Designing a minibinder against ClpS

The target is the ATP-dependent Clp protease adapter ClpS from Sinorhizobium.

Target sequence: MSDNDAAAKPKIKTKPKLERPRLYKVMLVNDDYTPREFVVMVLKAVFHMSEETGYRVMMTAHKLGTSVVVVCARDIAESKAKEATELGKEAGFPLLFTTEPEE

Starting binder sequence: MKERRNFTIKVFLIKDGSLTEIPAEVTVEDDKLTITADDFIITREGDNGFKIKQKDKKEESEFGRIYASEDREVYAYVDDDYVILLIIKYQ

The two are predicted to dock like this:
């Protein structure tokens, strides 16, 4: 009786692990009320974009509903999203930046 | 004929991705509005736009007006290293 099976012999091979930090996306969420110039200003000031890049990110959110602004460490992503959103709130706009894990 | 309206002013510094409200002192003399916030002196004369300079410097720059409505105005000054956001809310 052969109890050979396709059950592959487990390869016990522990690789050294270098866990990179889990990254997070900052997302710009489109809204119909925040002036485009204000959105671009926030992208330039908080996220260090050029005017051209900021405009493209803003237009992507306008066309697709959301746009990826940056991918970075969790604490930085959350801090920047919160600050950019609060800036909109202080100016009276419903501007929203959110975070989500990359993956 | 324009009426004077009560207003409040907030000044924000945005630098290195950080947002900081700068306490602002507001002075009105005749038709000149002066706002002092840290090293920044922000002025408006009459119906002109806002100008900004740093204390002890003579160079003046102009704010860009981003938004205006009956109840608020939003201005920004964009420098290579920072942004000053000026928000005026009317009563």

All structures and outcomes here are computed predictions, and none has been confirmed by experiment.

1. The first mutant is Ser18Val + Gly64Lys. Binder Ser18, on strand 2, only grazes target Glu83, and binder Gly64, on strand 7, has no consistent contact with ClpS. The modelled interaction gets stronger, and both mutations are carried forward. Val18 stays as marginal as the serine, while Lys64 lies against target Glu37 and forms a salt bridge with it. That charge pair is the likelier source of the gain, although neither mutation is tested alone.

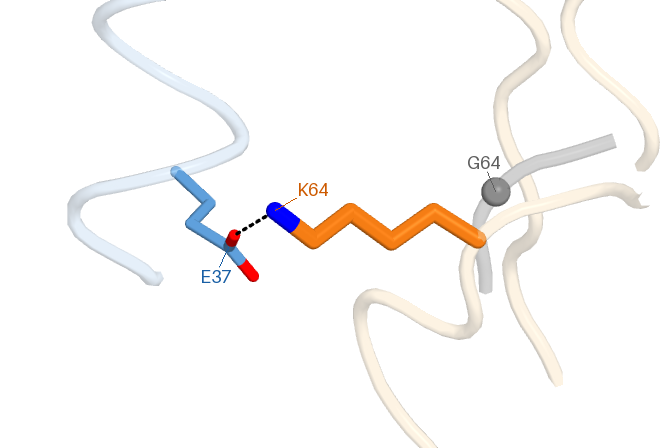
Gly64Lys and target Glu37, with the old side chain in gray, the new one in orange and the target residue in blue. In every panel, a dashed line is a polar contact in that particular model; a bond that most other predictions lack is treated as absent in the text.

2. Ile66Val shortens a strand 7 side chain that rests on target Pro35 and Phe38 in the best design so far. This is predicted to weaken binding greatly, so Ile66 stays. The mutant cannot be placed reliably on ClpS, leaving no new contacts to inspect. Valine is also hydrophobic and branched, which suggests that the reach of isoleucine's extra carbon matters.

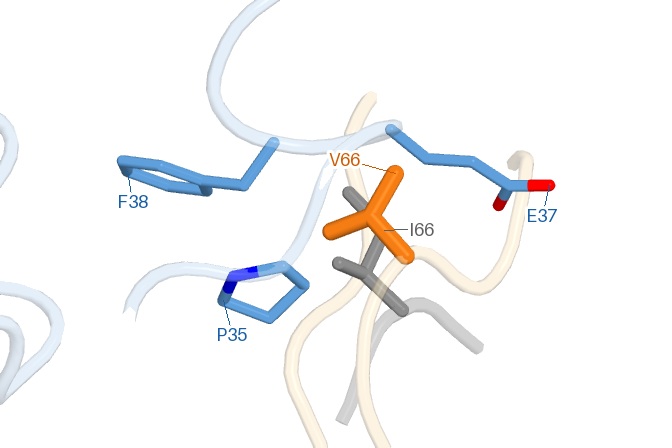
Ile66Val beside target Pro35, Glu37 and Phe38.

3. Leu19Met + Tyr67Lys changes a strand 2 leucine that touches target Leu87 and a strand 7 tyrosine that lies against target Pro35 and Phe93. The modelled interaction gets weaker, and the pair is dropped. No dependable binding geometry emerges. A charged, flexible lysine is probably a poor substitute for a ring against proline and phenylalanine, but the methionine may contribute too.

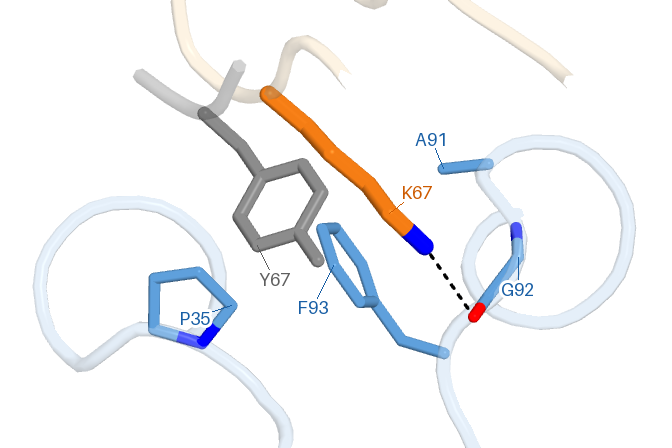
Tyr67Lys with target Pro35, Ala91, Gly92 and Phe93.

4. Leu85Asp + Ile87Ser alters strand 9, where binder Leu85 contacts target Phe38 and Leu87, and binder Ile87 contacts target Glu90 and Ala91. Predicted binding is far weaker, and neither mutation is kept. The binder's placement becomes uncertain. Both replacements remove hydrophobic surface, and burying an aspartate against nonpolar side chains is likely to be especially costly.

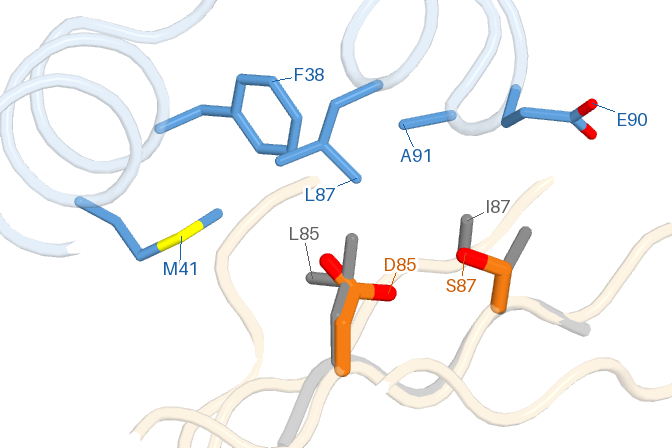
Leu85Asp + Ile87Ser, overlaid on the earlier design's pose, with target Phe38, Met41, Leu87, Glu90 and Ala91.

5. Lys10Tyr + Phe12Tyr replaces two strand 1 residues that meet target Glu90, the lysine through a salt bridge and the phenylalanine through packing. The pair is predicted to weaken binding and is discarded. Tyr12 keeps the packing and adds a hydrogen bond to Glu90, but Tyr10 finds no lasting partner, and binder Val74 loses contact with target Phe93. The new hydrogen bond apparently does not make up for these losses.

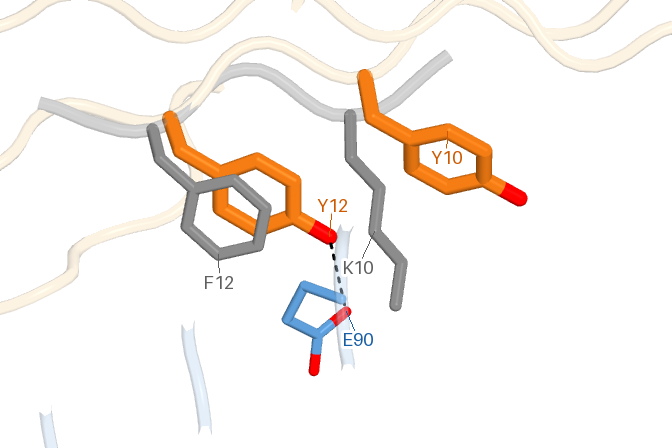
Lys10Tyr + Phe12Tyr around target Glu90.

6. Ile66Val + Tyr67Ser shrinks the strand 7 neighbours that together cover target Pro35, Phe38 and Phe93. The modelled interaction gets much weaker, leaving the best design so far unchanged. There is no trustworthy arrangement of the complex to read. Ile66Val already causes a large loss alone, so this says little about the serine.

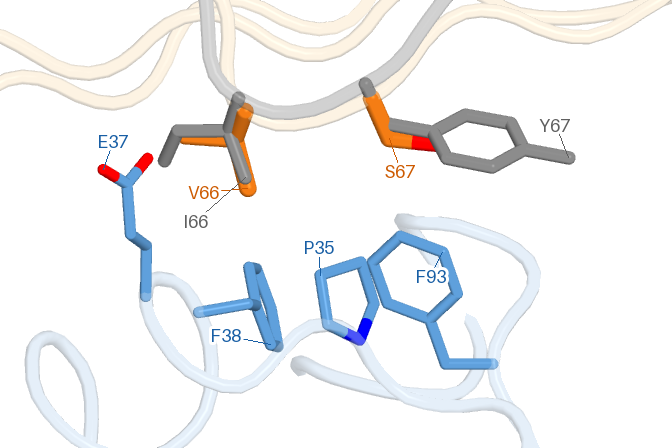
Ile66Val + Tyr67Ser with target Pro35, Glu37, Phe38 and Phe93.

7. Ile87Asn puts an amide of similar size where the binder's strand 9 isoleucine sits on target Glu90 and Ala91. It is predicted to weaken binding sharply and is not kept. The mutant has no well-defined position on ClpS. As with mutant 4, the likely lesson is that the target's alanine methyl and the aliphatic part of its glutamate need a nonpolar partner.

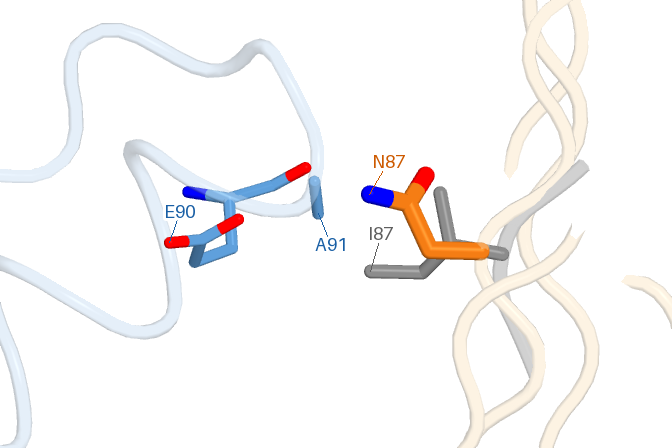
Ile87Asn, overlaid on the earlier design's pose, with target Glu90 and Ala91.

8. Leu19Val trims the strand 2 side chain that touches target Leu87. The modelled interaction gets much stronger, and this becomes the best design so far. Val19 still contacts target Leu87, which binder Phe12 now reaches as well. The smaller residue may let the ring settle against the target helix, and valine's preference for strands may also help.

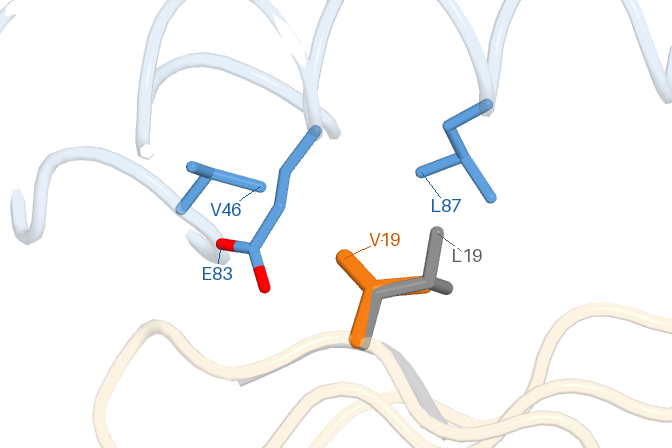
Leu19Val near target Val46, Glu83 and Leu87.

9. Tyr82Phe removes the hydroxyl from a binder loop residue with no persistent target contact. Predicted binding is essentially unchanged, and Tyr82 is retained. The phenylalanine does not engage ClpS either, as expected for a position outside the interface.

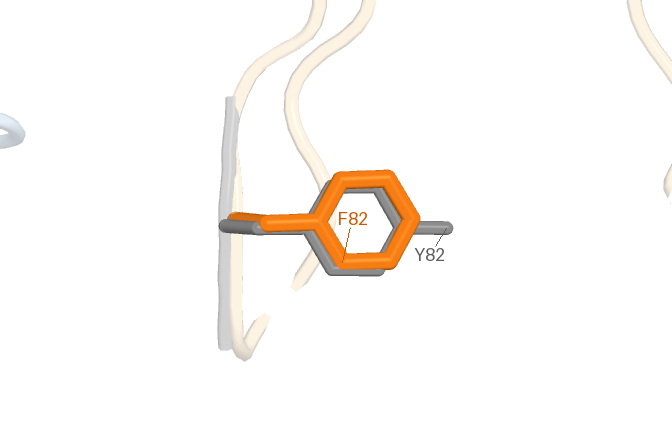
Tyr82Phe, with no target residue near enough to draw.

10. Tyr67Phe + Arg72Leu changes the ring on target Pro35 and Phe93, along with a strand 8 arginine that rests on target Gly92 and hydrogen bonds to the backbone of target Ala91 and Gly92. The result is a much weaker modelled interaction, and the mutant is set aside. Phe67 keeps the ring's contacts, whereas Leu72 touches target Phe93 and cannot make those hydrogen bonds. Binder Ile66 gains target Met41, but binder Val74 and Val83 lose target Phe93 and Met41, respectively, and the backbone hydrogen bond from binder Gly17 to target Lys80 disappears. Losing the arginine is the likelier cause.

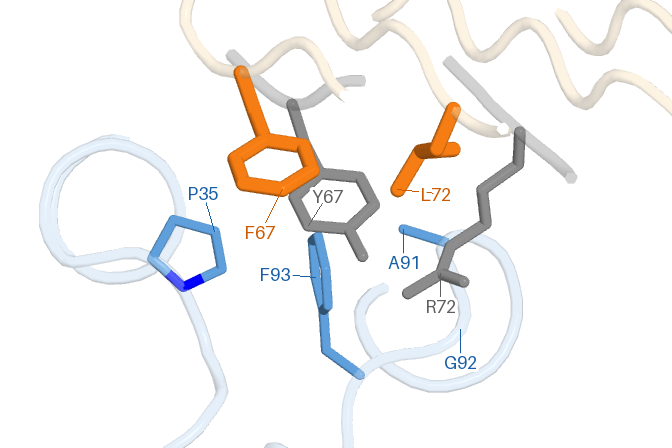
Tyr67Phe + Arg72Leu with target Pro35, Ala91, Gly92 and Phe93.

11. Ile66Asn introduces a polar side chain where the isoleucine meets target Pro35 and Phe38. Binding is predicted to weaken greatly, so Ile66 again stays. Asn66 only brushes target Pro35, Glu37, Phe38 and Met41. Taken with the valine result, this suggests that the position needs both hydrophobicity and sufficient length.

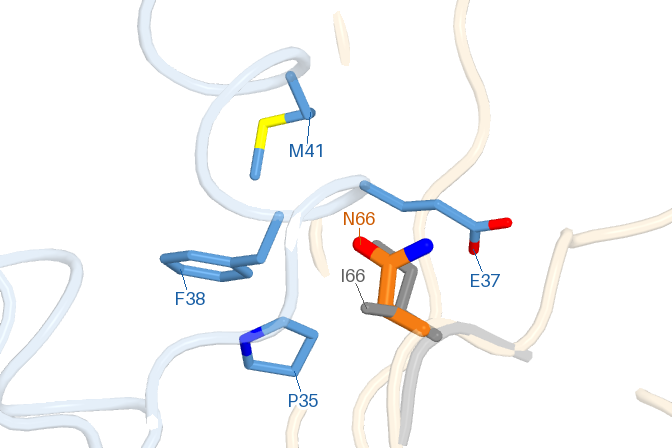
Ile66Asn among target Pro35, Glu37, Phe38 and Met41.

12. Arg72Met + Val74Asn replaces two strand 8 residues, the arginine bonded to the backbone of target Ala91 and Gly92 and the valine nestled against target Phe38, Ala91 and Phe93. The modelled interaction gets far weaker, and both mutations are dropped. Met72 touches Ala91 without hydrogen bonding, Asn74 hardly reaches the valine's partners, and binder Gly17 loses its bond to target Lys80. Either the lost polar anchor or the looser packing could be responsible.

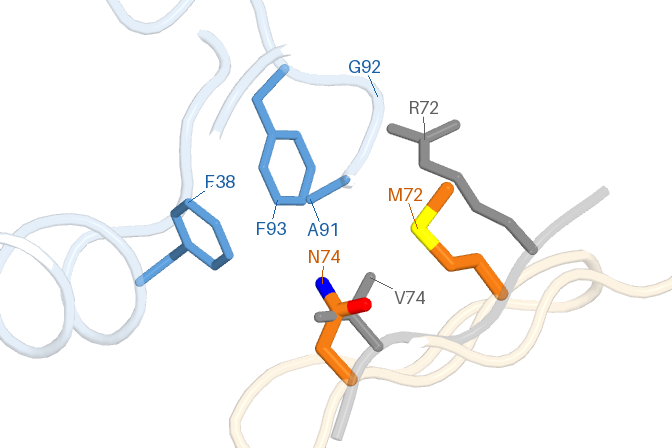
Arg72Met + Val74Asn with target Phe38, Ala91, Gly92 and Phe93.

13. Lys10Glu + Tyr67Phe reverses the charge paired with target Glu90 and takes the hydroxyl off the ring on target Pro35 and Phe93. This is predicted to weaken binding by a large margin, and the best design so far stands. Phe67 preserves the packing, but Glu10 puts a negative charge close to target Glu90. Trading a salt bridge for repulsion is the most plausible explanation.

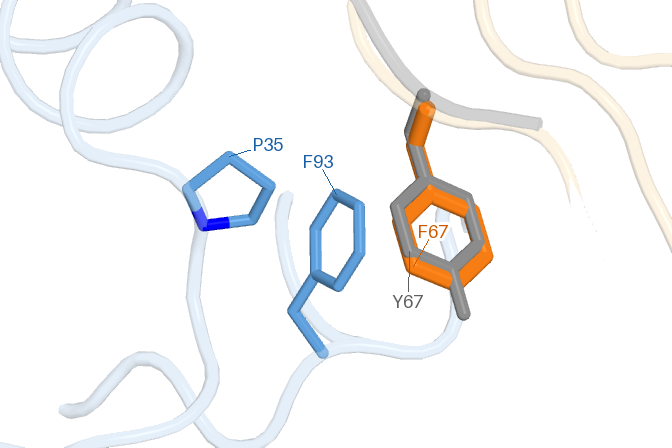
Tyr67Phe beside target Pro35 and Phe93.

14. Arg72Tyr changes only the arginine that holds the backbone of target Ala91 and Gly92. The modelled interaction becomes much weaker, so Arg72 remains. No reliable docking geometry is found. This isolates the position and supports the inference from mutants 10 and 12 that arginine's long reach and hydrogen bond donors suit this target loop.

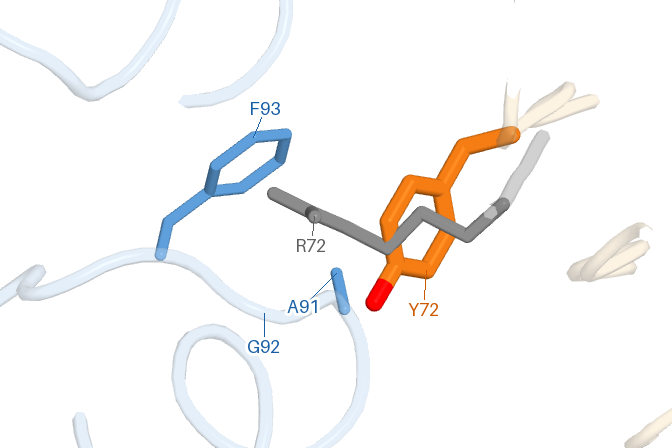
Arg72Tyr with target Ala91, Gly92 and Phe93.

15. Tyr67Ser + Ile87Leu removes the ring facing target Pro35 and Phe93 and reshapes the side chain on target Glu90 and Ala91. Together they are predicted to weaken binding, and neither is adopted. The new leucine keeps the isoleucine's partners, while Ser67 retains only Phe93. Binder Ile66 gains target Glu37, but binder Ile14 loses target Leu87, and binder Arg72 loses its hydrogen bonds to the target backbone. The ring may help seat this part of the interface, though an effect of the leucine cannot be excluded.

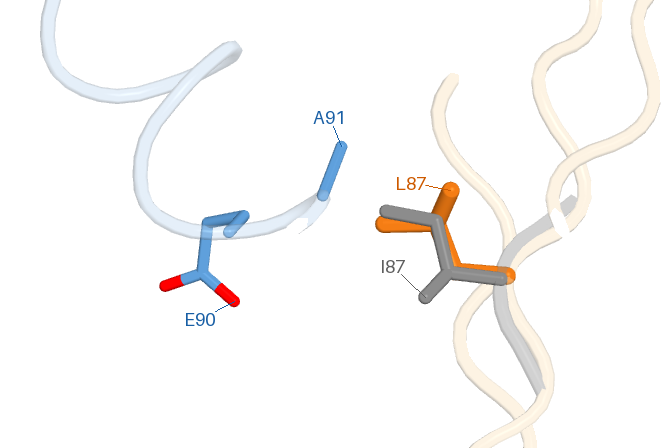
Ile87Leu against target Glu90 and Ala91.

16. Tyr67Phe + Val78Met changes the ring on target Pro35 and Phe93 and lengthens a strand 8 residue that just skims target Lys44. The modelled interaction gets stronger, and both mutations are kept. Phe67 holds the same partners, and Met78 lies against target Met41 and Lys44, although binder Ile14 loses target Leu87. Methionine's added reach along the target helix probably helps, but its contribution is not separated from that of Phe67.

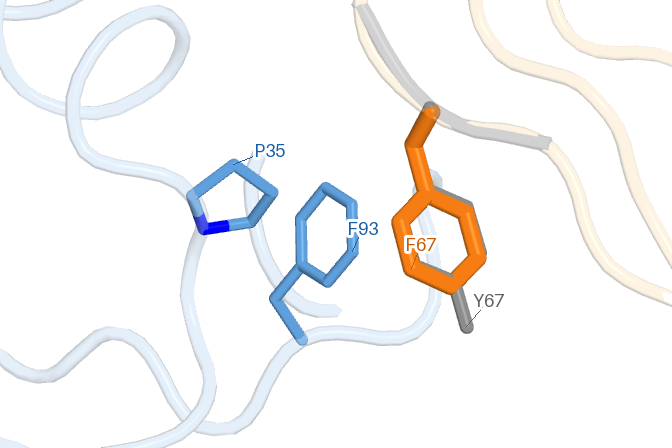
Tyr67Phe with target Pro35 and Phe93.

The best design overall carries Ser18Val + Leu19Val + Gly64Lys + Tyr67Phe + Val78Met. It has a confidently modelled interface and is predicted to bind much more strongly than the starting design.

Final binder sequence: MKERRNFTIKVFLIKDGVVTEIPAEVTVEDDKLTITADDFIITREGDNGFKIKQKDKKEESEFKRIFASEDREVYAYMDDDYVILLIIKYQ

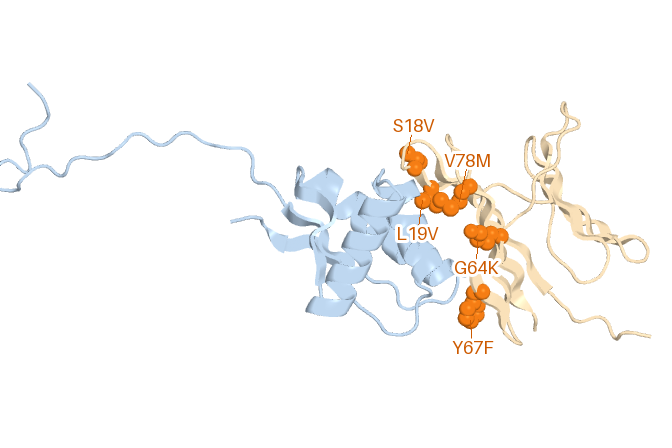
The whole final complex, with ClpS in pale blue, the binder in pale orange and the side chains that differ from the start as orange spheres.

The predictions favor a hydrophobic sheet face that closely fits target Pro35, Phe38, Met41, Leu87, Ala91 and Phe93. On the binder, that means isoleucine at 66, an aromatic ring at 67, and nonpolar side chains at 74, 85 and 87, with the evidence for 67, 74 and 85 coming only from paired mutations. The preferred size depends on the site: valine beats leucine at 19 but falls far short of isoleucine at 66, and the longer methionine appears to suit 78.

Around that core, the predictions favor binder Arg72 for hydrogen bonding to the backbone of target Ala91 and Gly92, and binder Lys10 opposite target Glu90. Binder Lys64 may help near target Glu37, although that salt bridge is not among the final design's contacts. The changes to avoid are polar or charged residues in the hydrophobic core, a shorter side chain at 66, replacement of Arg72, and a negative charge facing target Glu90.